User: The target is an anti-sigma factor antagonist from Oceanidesulfovibrio.

Target sequence: MQIETTQKNGVIVVRMKARELAYSVCEEFQHAMEELLASGHSTLLIDFSTIEFMDSSGIGTLISLRNKAHEKGGEVALARIAASVQKVLRITQLDKIFPVYDELEHGVRELAAR

Starting minibinder: SKEEMEKLYKEFKKKMKEAKKKGLEASKKVAKDFVNALPLTSKRLKRERKIALKIIDNLNNPKFVEEFVDIFFEGLKRSLQ

Predicted structure:
Amino acid sequence: MQIETTQKNGVIVVRMKARELAYSVCEEFQHAMEELLASGHSTLLIDFSTIEFMDSSGIGTLISLRNKAHEKGGEVALARIAASVQKVLRITQLDKIFPVYDELEHGVRELAAR
Amino acid sequence: SKEEMEKLYKEFKKKMKEAKKKGLEASKKVAKDFVNALPLTSKRLKRERKIALKIIDNLNNPKFVEEFVDIFFEGLKRSLQ
């Protein structure tokens, strides 16, 4: 899984180059996110624009990442989520604990204002 | 095996139809029984089972219980290909 990052106003925008956040890629994603946290970056905005599918492994990875970011005083937010993934978030009630934004710039502005 | 998992899934769908009429706890029991019955052999897949079971426990609607198990099973099938 290729991951690209950019920093805007203390927020790390994470772009995934995969079509799914699921079993096949979650270990690589988790490792990359843990490296960001270890480097002192604790506020992450994850861009889901390429993601068409998410399974229970993806869900667990997001929950673990959120907990780790919170331990460092940060936050994890999600952006540009397709309808299929929004359904997963709603069913699992993750839409109640993750901030979700339709556009990256809105998410960066909100996360930076904390 | 793949055949065994598909048989278990068909049985799950049949039992879930009745369980939804009985309510949330019956639906959760049917869902957890199915997830636990799956013949998962790898450490990674067993970890996915633990995550799925925790999510099921926190759902608040019989329909969401069934829909989540469908998502879990689809992900499982993808991981075995």

All structures and binding changes here are computed predictions, not measurements.

Would the binder mutation E48→N strengthen its grip on the target?

Model: Yes, it is predicted to strengthen binding. The starting design has no reliable placement on the target, whereas N48, in the binder's third helix, hydrogen-bonds to target S56 and S57, including the S57 backbone. A neutral amide probably suits this spot beside target D55 better than an acid does. This variant becomes the best design so far.

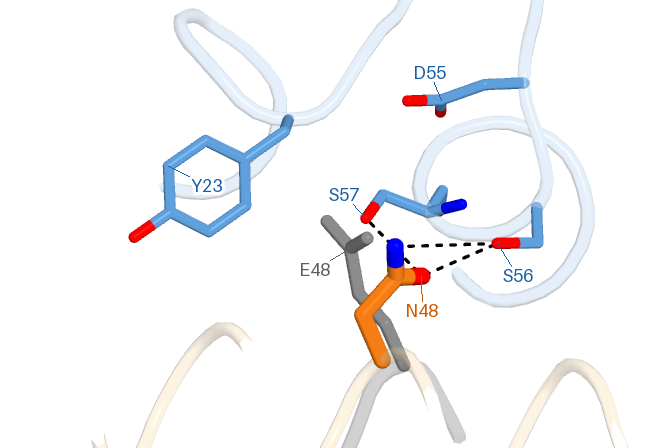
E48→N, with the old side chain gray, the new one orange, and target Y23, D55, S56 and S57 blue. In every panel, a dashed line is a polar contact in that particular model; the text counts only contacts that most of the models share.

User: Relative to that design, would N58→I + F68→M raise or lower binding?

Model: Lower it, according to the prediction, so neither is kept. Binder N58 grazes target Q93, and F68, in helix 4, rests against target S56 and T92. The variant has no dependable bound structure. Losing the ring may matter, but the two mutations cannot be separated.

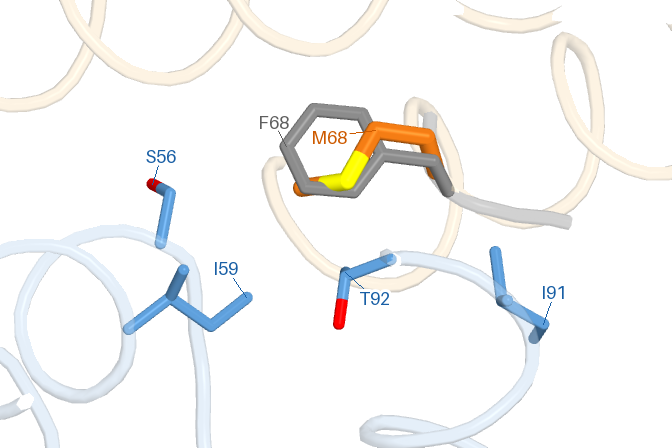
F68→M beside target S56, I59, I91 and T92.

User: Does R78→Q leave the target more firmly bound than the best design so far does?

Model: No, far less firmly in the model. R78, in binder helix 4, forms a salt bridge with target E20 and lies against target F53. Glutamine is shorter and uncharged, which may be why the binder no longer docks convincingly. R78 stays.

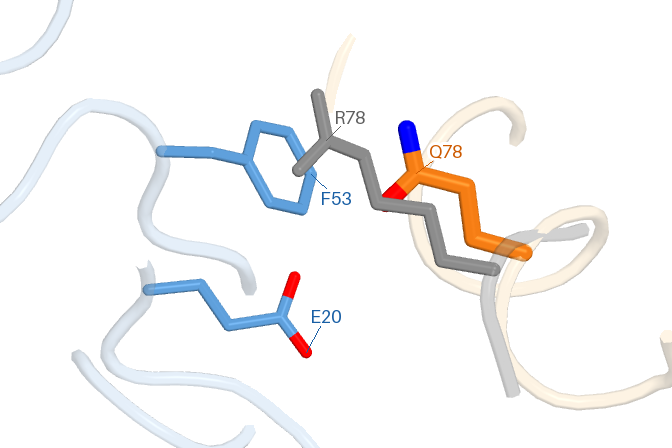
R78→Q with target E20 and F53.

User: What's the binding verdict on S79→F?

Model: Indifferent: no real change is predicted, and it is not adopted. Binder S79 already touches target Y23. Phenylalanine keeps that contact and reaches target S24, to no evident benefit.

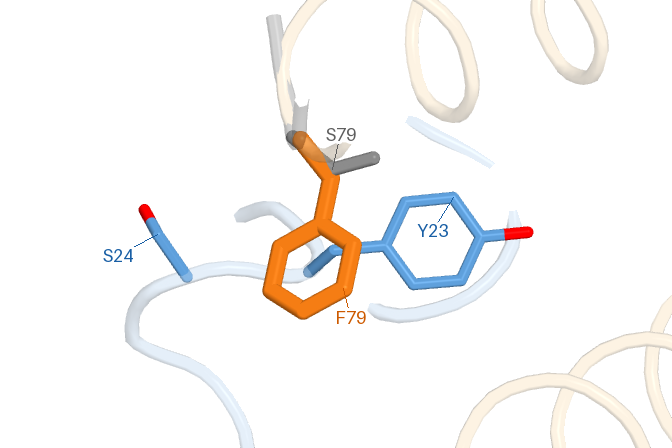
S79→F near target Y23 and S24.

User: Would R47→Y + N60→K + I71→Y disrupt binding?

Model: No, it enhances predicted binding, and all three carry forward. Binder R47 has no steady partner, while Y47 lies against target Y23 and S57. In the binder's loop, K60 makes fuller contact with target Q93 than N60 does. Y71 keeps isoleucine's contacts with target F53 and V88 and adds a hydrogen bond to the target's M54 backbone.

Elsewhere, binder N48 gains a hydrogen bond to target D55, while binder R44 loses its salt bridge to target E27. No single mutation can take the credit.

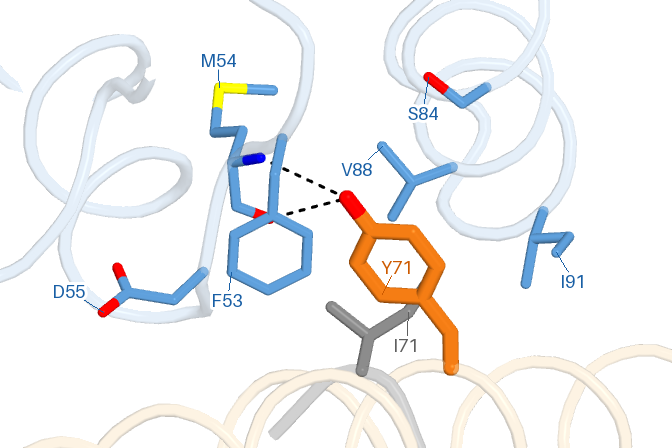
I71→Y among target F53, M54, V88 and I91.

User: What would you expect N48→R to do to binding strength?

Model: The expected result is much weaker binding, so N48 stays. Its amide hydrogen-bonds to target D55 and S57, and with arginine no clear binding arrangement emerges. The long side chain probably fits poorly, even though its charge complements target D55.

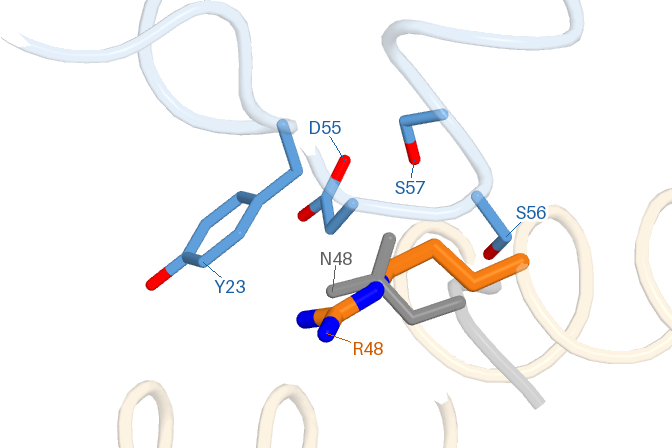
N48→R with target Y23, D55, S56 and S57.

User: Would F64→L strengthen the grip?

Model: Yes, the modelled grip strengthens, making this the best design so far. In binder helix 4, leucine keeps phenylalanine's contact with target I91 and adds target Q93. Binder F68 also settles against I91, suggesting that the smaller side chain lets the helix sit better.

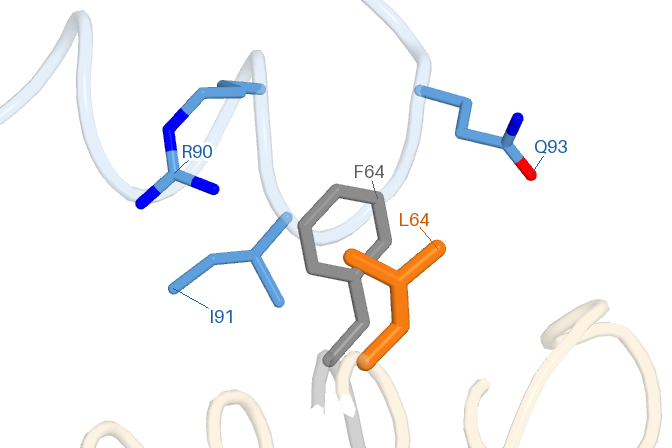
F64→L beside target R90, I91 and Q93.

User: Would A52→G + Y71→I + R78→K raise or lower binding?

Model: Lower it sharply, by prediction, so none is kept. Beforehand, binder A52 only brushes target S56, Y71 bonds to the target's M54 backbone, and R78 pairs with target E20. Afterward, the binder's placement is uncertain. Isoleucine cannot make that bond, glycine may loosen the helix, and lysine lacks arginine's flat tip; any could contribute.

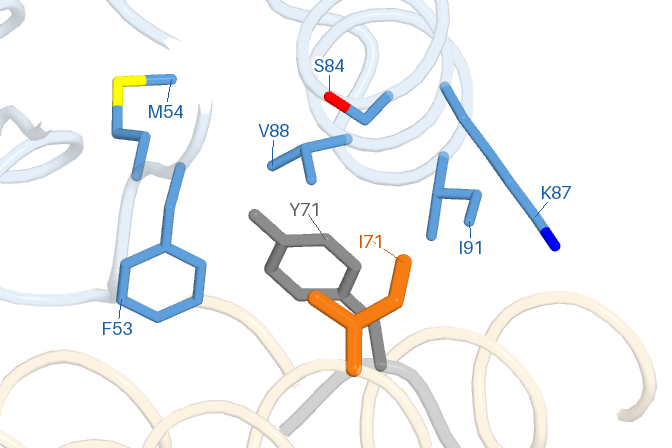
Y71→I among target F53, M54, V88 and I91.

User: Does R44→L + N48→H + R78→Y hold the target more firmly?

Model: No, the computed hold is far weaker, and the variant is dropped. It replaces binder R44, which touches target Y23, along with N48's amide at target D55 and S57 and R78's charge at target E20. No trustworthy complex remains to show which matters most.

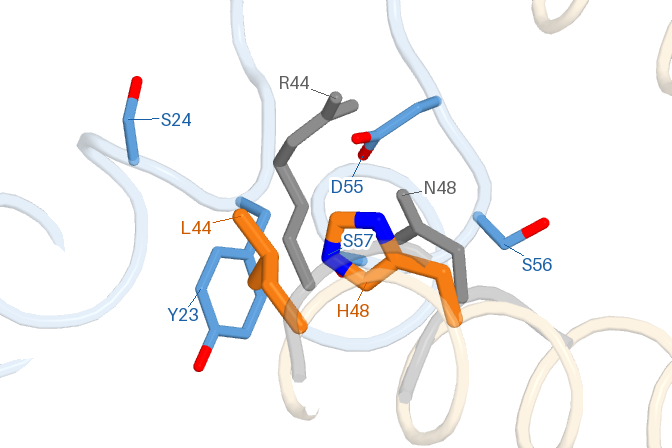
R44→L + N48→H overlaid on the earlier design's pose, with target Y23, S24, D55, S56 and S57.

User: What's the verdict on N48→D + I51→V + E74→D?

Model: Unfavorable: much weaker predicted binding, so it is set aside. Binder D48 still hydrogen-bonds to target S57 but puts a negative charge beside target D55. V51 touches target S56 as I51 does, and binder position 74 has no steady contact either way. Repulsion is plausible, though this variant does not isolate it.

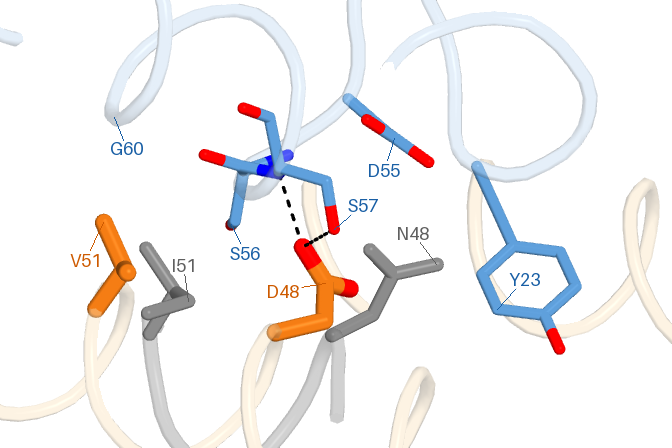
N48→D + I51→V near target D55, S56, S57 and G60.

User: Would I51→Q disrupt binding?

Model: No, modelled binding looks undisturbed. Glutamine extends the contact from target S56 to S57 and G60, and binder R44 gains a salt bridge to target E27. However, binder N48 loses its bond to target D55, and packing on target Y23 and Q93 thins. These changes may cancel, and I51 stays.

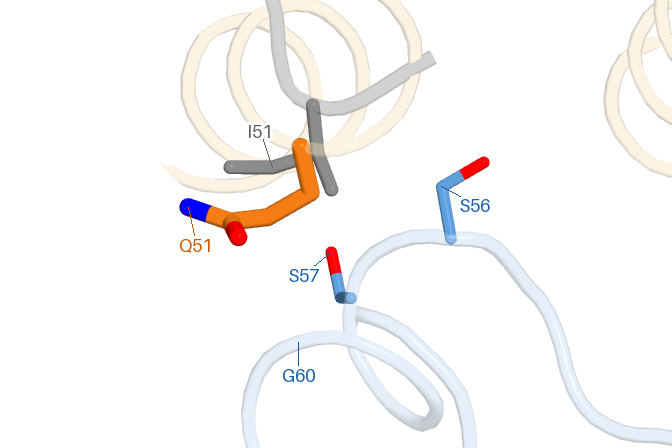
I51→Q with target S56, S57 and G60.

User: What would you expect from L45→E + S79→Y?

Model: Stronger binding is expected, and both join the best design so far. Binder S79 has no steady contact at this stage, whereas Y79 hydrogen-bonds to target E20 and leans on target F53. Binder position 45 has no steady partner before or after. The contacts point to tyrosine, but a contribution from E45 cannot be excluded.

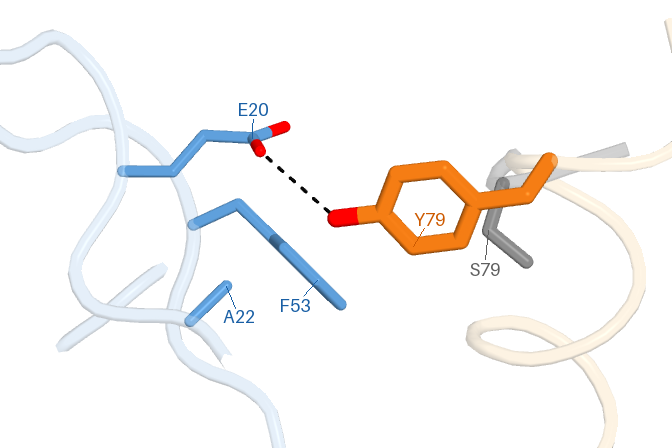
S79→Y beside target E20, A22 and F53.

User: Would R78→Y strengthen the grip?

Model: No, it weakens the predicted grip, so R78 remains. Tyrosine still lies against target F53 but loses the salt bridge to target E20, suggesting that packing alone cannot replace arginine.

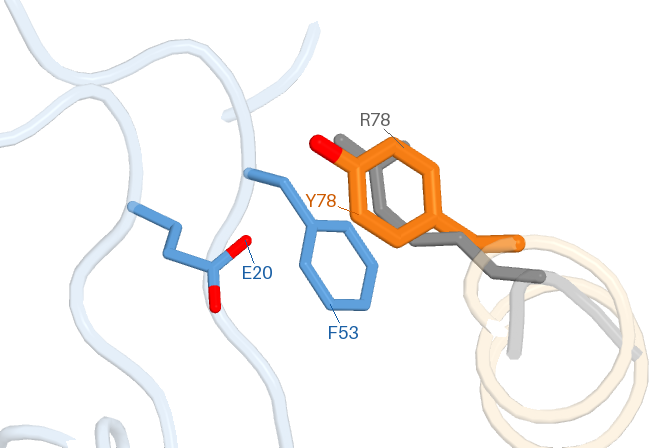
R78→Y with target E20 and F53.

User: Would K60→S + Y71→W raise or lower binding?

Model: Lower it, in the model, and neither is kept. Binder S60 scarcely reaches target Q93, which K60 lies against. W71 retains the bond to the target's M54 backbone but leaves target F53 and spreads toward S56, I59 and T92. The binder shifts, its Y47 losing target Y23 and S57 and its N48 losing the bond to target D55. The larger ring may be pushing it out of position.

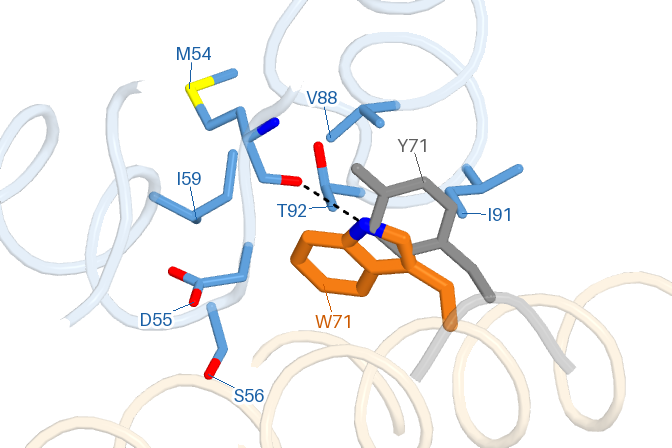
Y71→W among target M54, S56, I59, V88, I91 and T92.

User: Does L59→K + R78→H leave the target more firmly bound?

Model: No, it is predicted to be far less firmly bound, so both are dropped. Binder L59 skims target I91 and T92, while R78 engages target E20 and F53. The variant cannot be placed reliably. Histidine, short and mostly neutral, probably cannot sustain the salt bridge, though the lysine may also hurt.

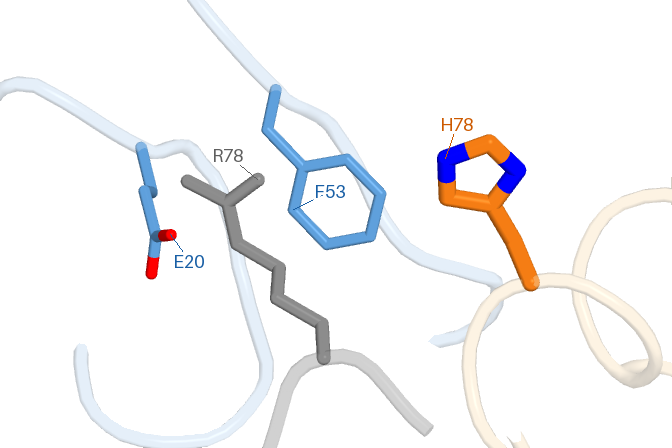
R78→H overlaid on the earlier design's pose, with target E20 and F53.

User: What's the verdict on Y71→D?

Model: Unfavorable: far weaker computed binding, so Y71 stays. Its ring sits against target F53 and V88 and its hydroxyl can reach the target's M54 backbone, while aspartate merely grazes target V88 and I91. A short, charged side chain seems ill suited to this hydrophobic patch.

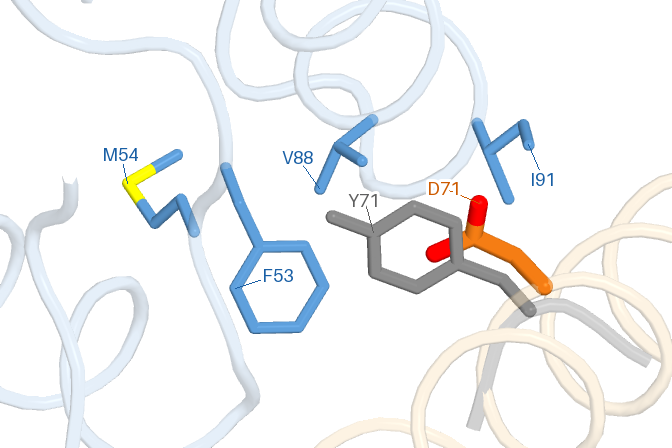
Y71→D among target F53, M54, V88 and I91.

User: Would Y47→F + Y79→F disrupt binding?

Model: Yes, predicted binding weakens, and both tyrosines stay. Binder F47 preserves the contacts with target Y23 and S57, but F79 loses the hydrogen bond to target E20 and the packing on target F53. That suggests the hydroxyl at 79 matters, although both hydroxyls go together here.

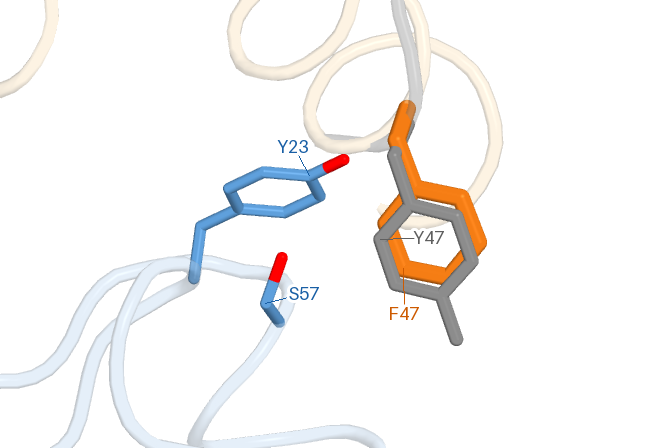
Y47→F beside target Y23 and S57.

User: What would you expect N48→D to do by itself?

Model: It is expected to weaken binding greatly, so N48 is retained. Aspartate has nearly the same shape and still bonds to target S57, but it replaces a hydrogen bond to target D55 with a like charge. Repulsion is the likely cause, and a new salt bridge from binder R44 to D55 does not compensate.

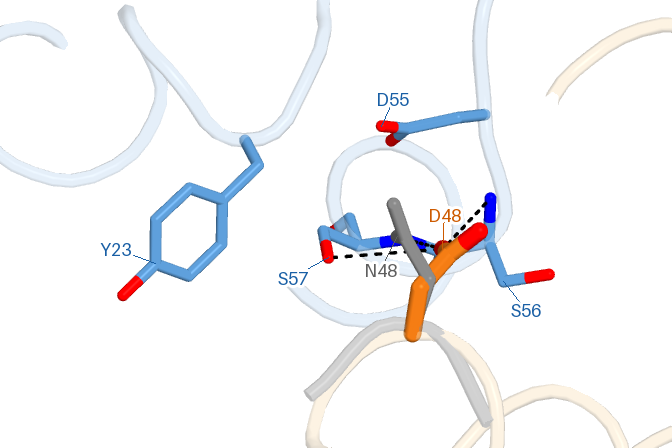
N48→D with target Y23, D55, S56 and S57.

User: Would E67→D strengthen the grip?

Model: No, modelled binding stays roughly where it is, and E67 is kept. The shorter acid still touches target I91 but loses the salt bridge to target R90, so that bridge appears to add little.

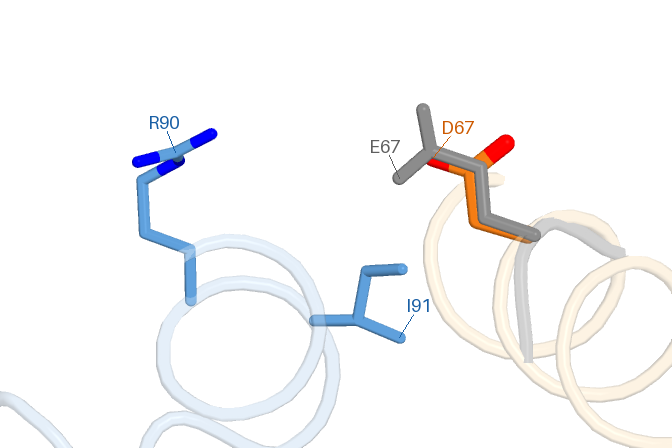
E67→D near target R90 and I91.

User: Which design is best overall, and what does this target want from a binder?

Model: The best carries L45→E + R47→Y + E48→N + N60→K + F64→L + I71→Y + S79→Y. It is predicted to bind far better than the start, with a confidently modelled interface.

Final sequence: SKEEMEKLYKEFKKKMKEAKKKGLEASKKVAKDFVNALPLTSKREKYNRKIALKIIDNLKNPKLVEEFVDYFFEGLKRYLQ

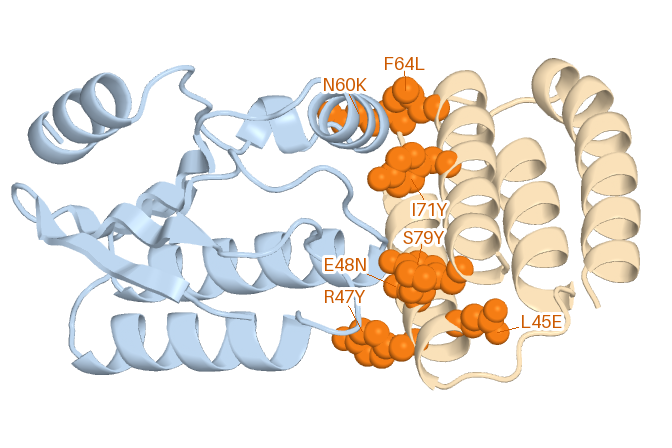
The final complex, with the target pale blue, the binder pale orange, and side chains that differ from the start as orange spheres.

The predictions favor three main anchors on the binder. Position 48 suits a compact, neutral amide that bonds to target D55 and S57. Position 71 suits tyrosine, covering target F53 and V88 while bonding to the M54 backbone. Position 78 suits arginine, pairing with target E20 and resting on F53, apparently helped by tyrosine at 79.

Around these, the predictions prefer leucine to phenylalanine at binder position 64, against target I91 and Q93. Binder Y47, I55, K60 and F68 supply further packing, though their individual worth is untested, while 51 tolerates glutamine and 67 aspartate.

They disfavor an acid or arginine at binder position 48, aspartate at 71, and glutamine or tyrosine at 78. Tryptophan at 71 is also suspect: it touches more of the target, but in a variant that gives up contacts elsewhere.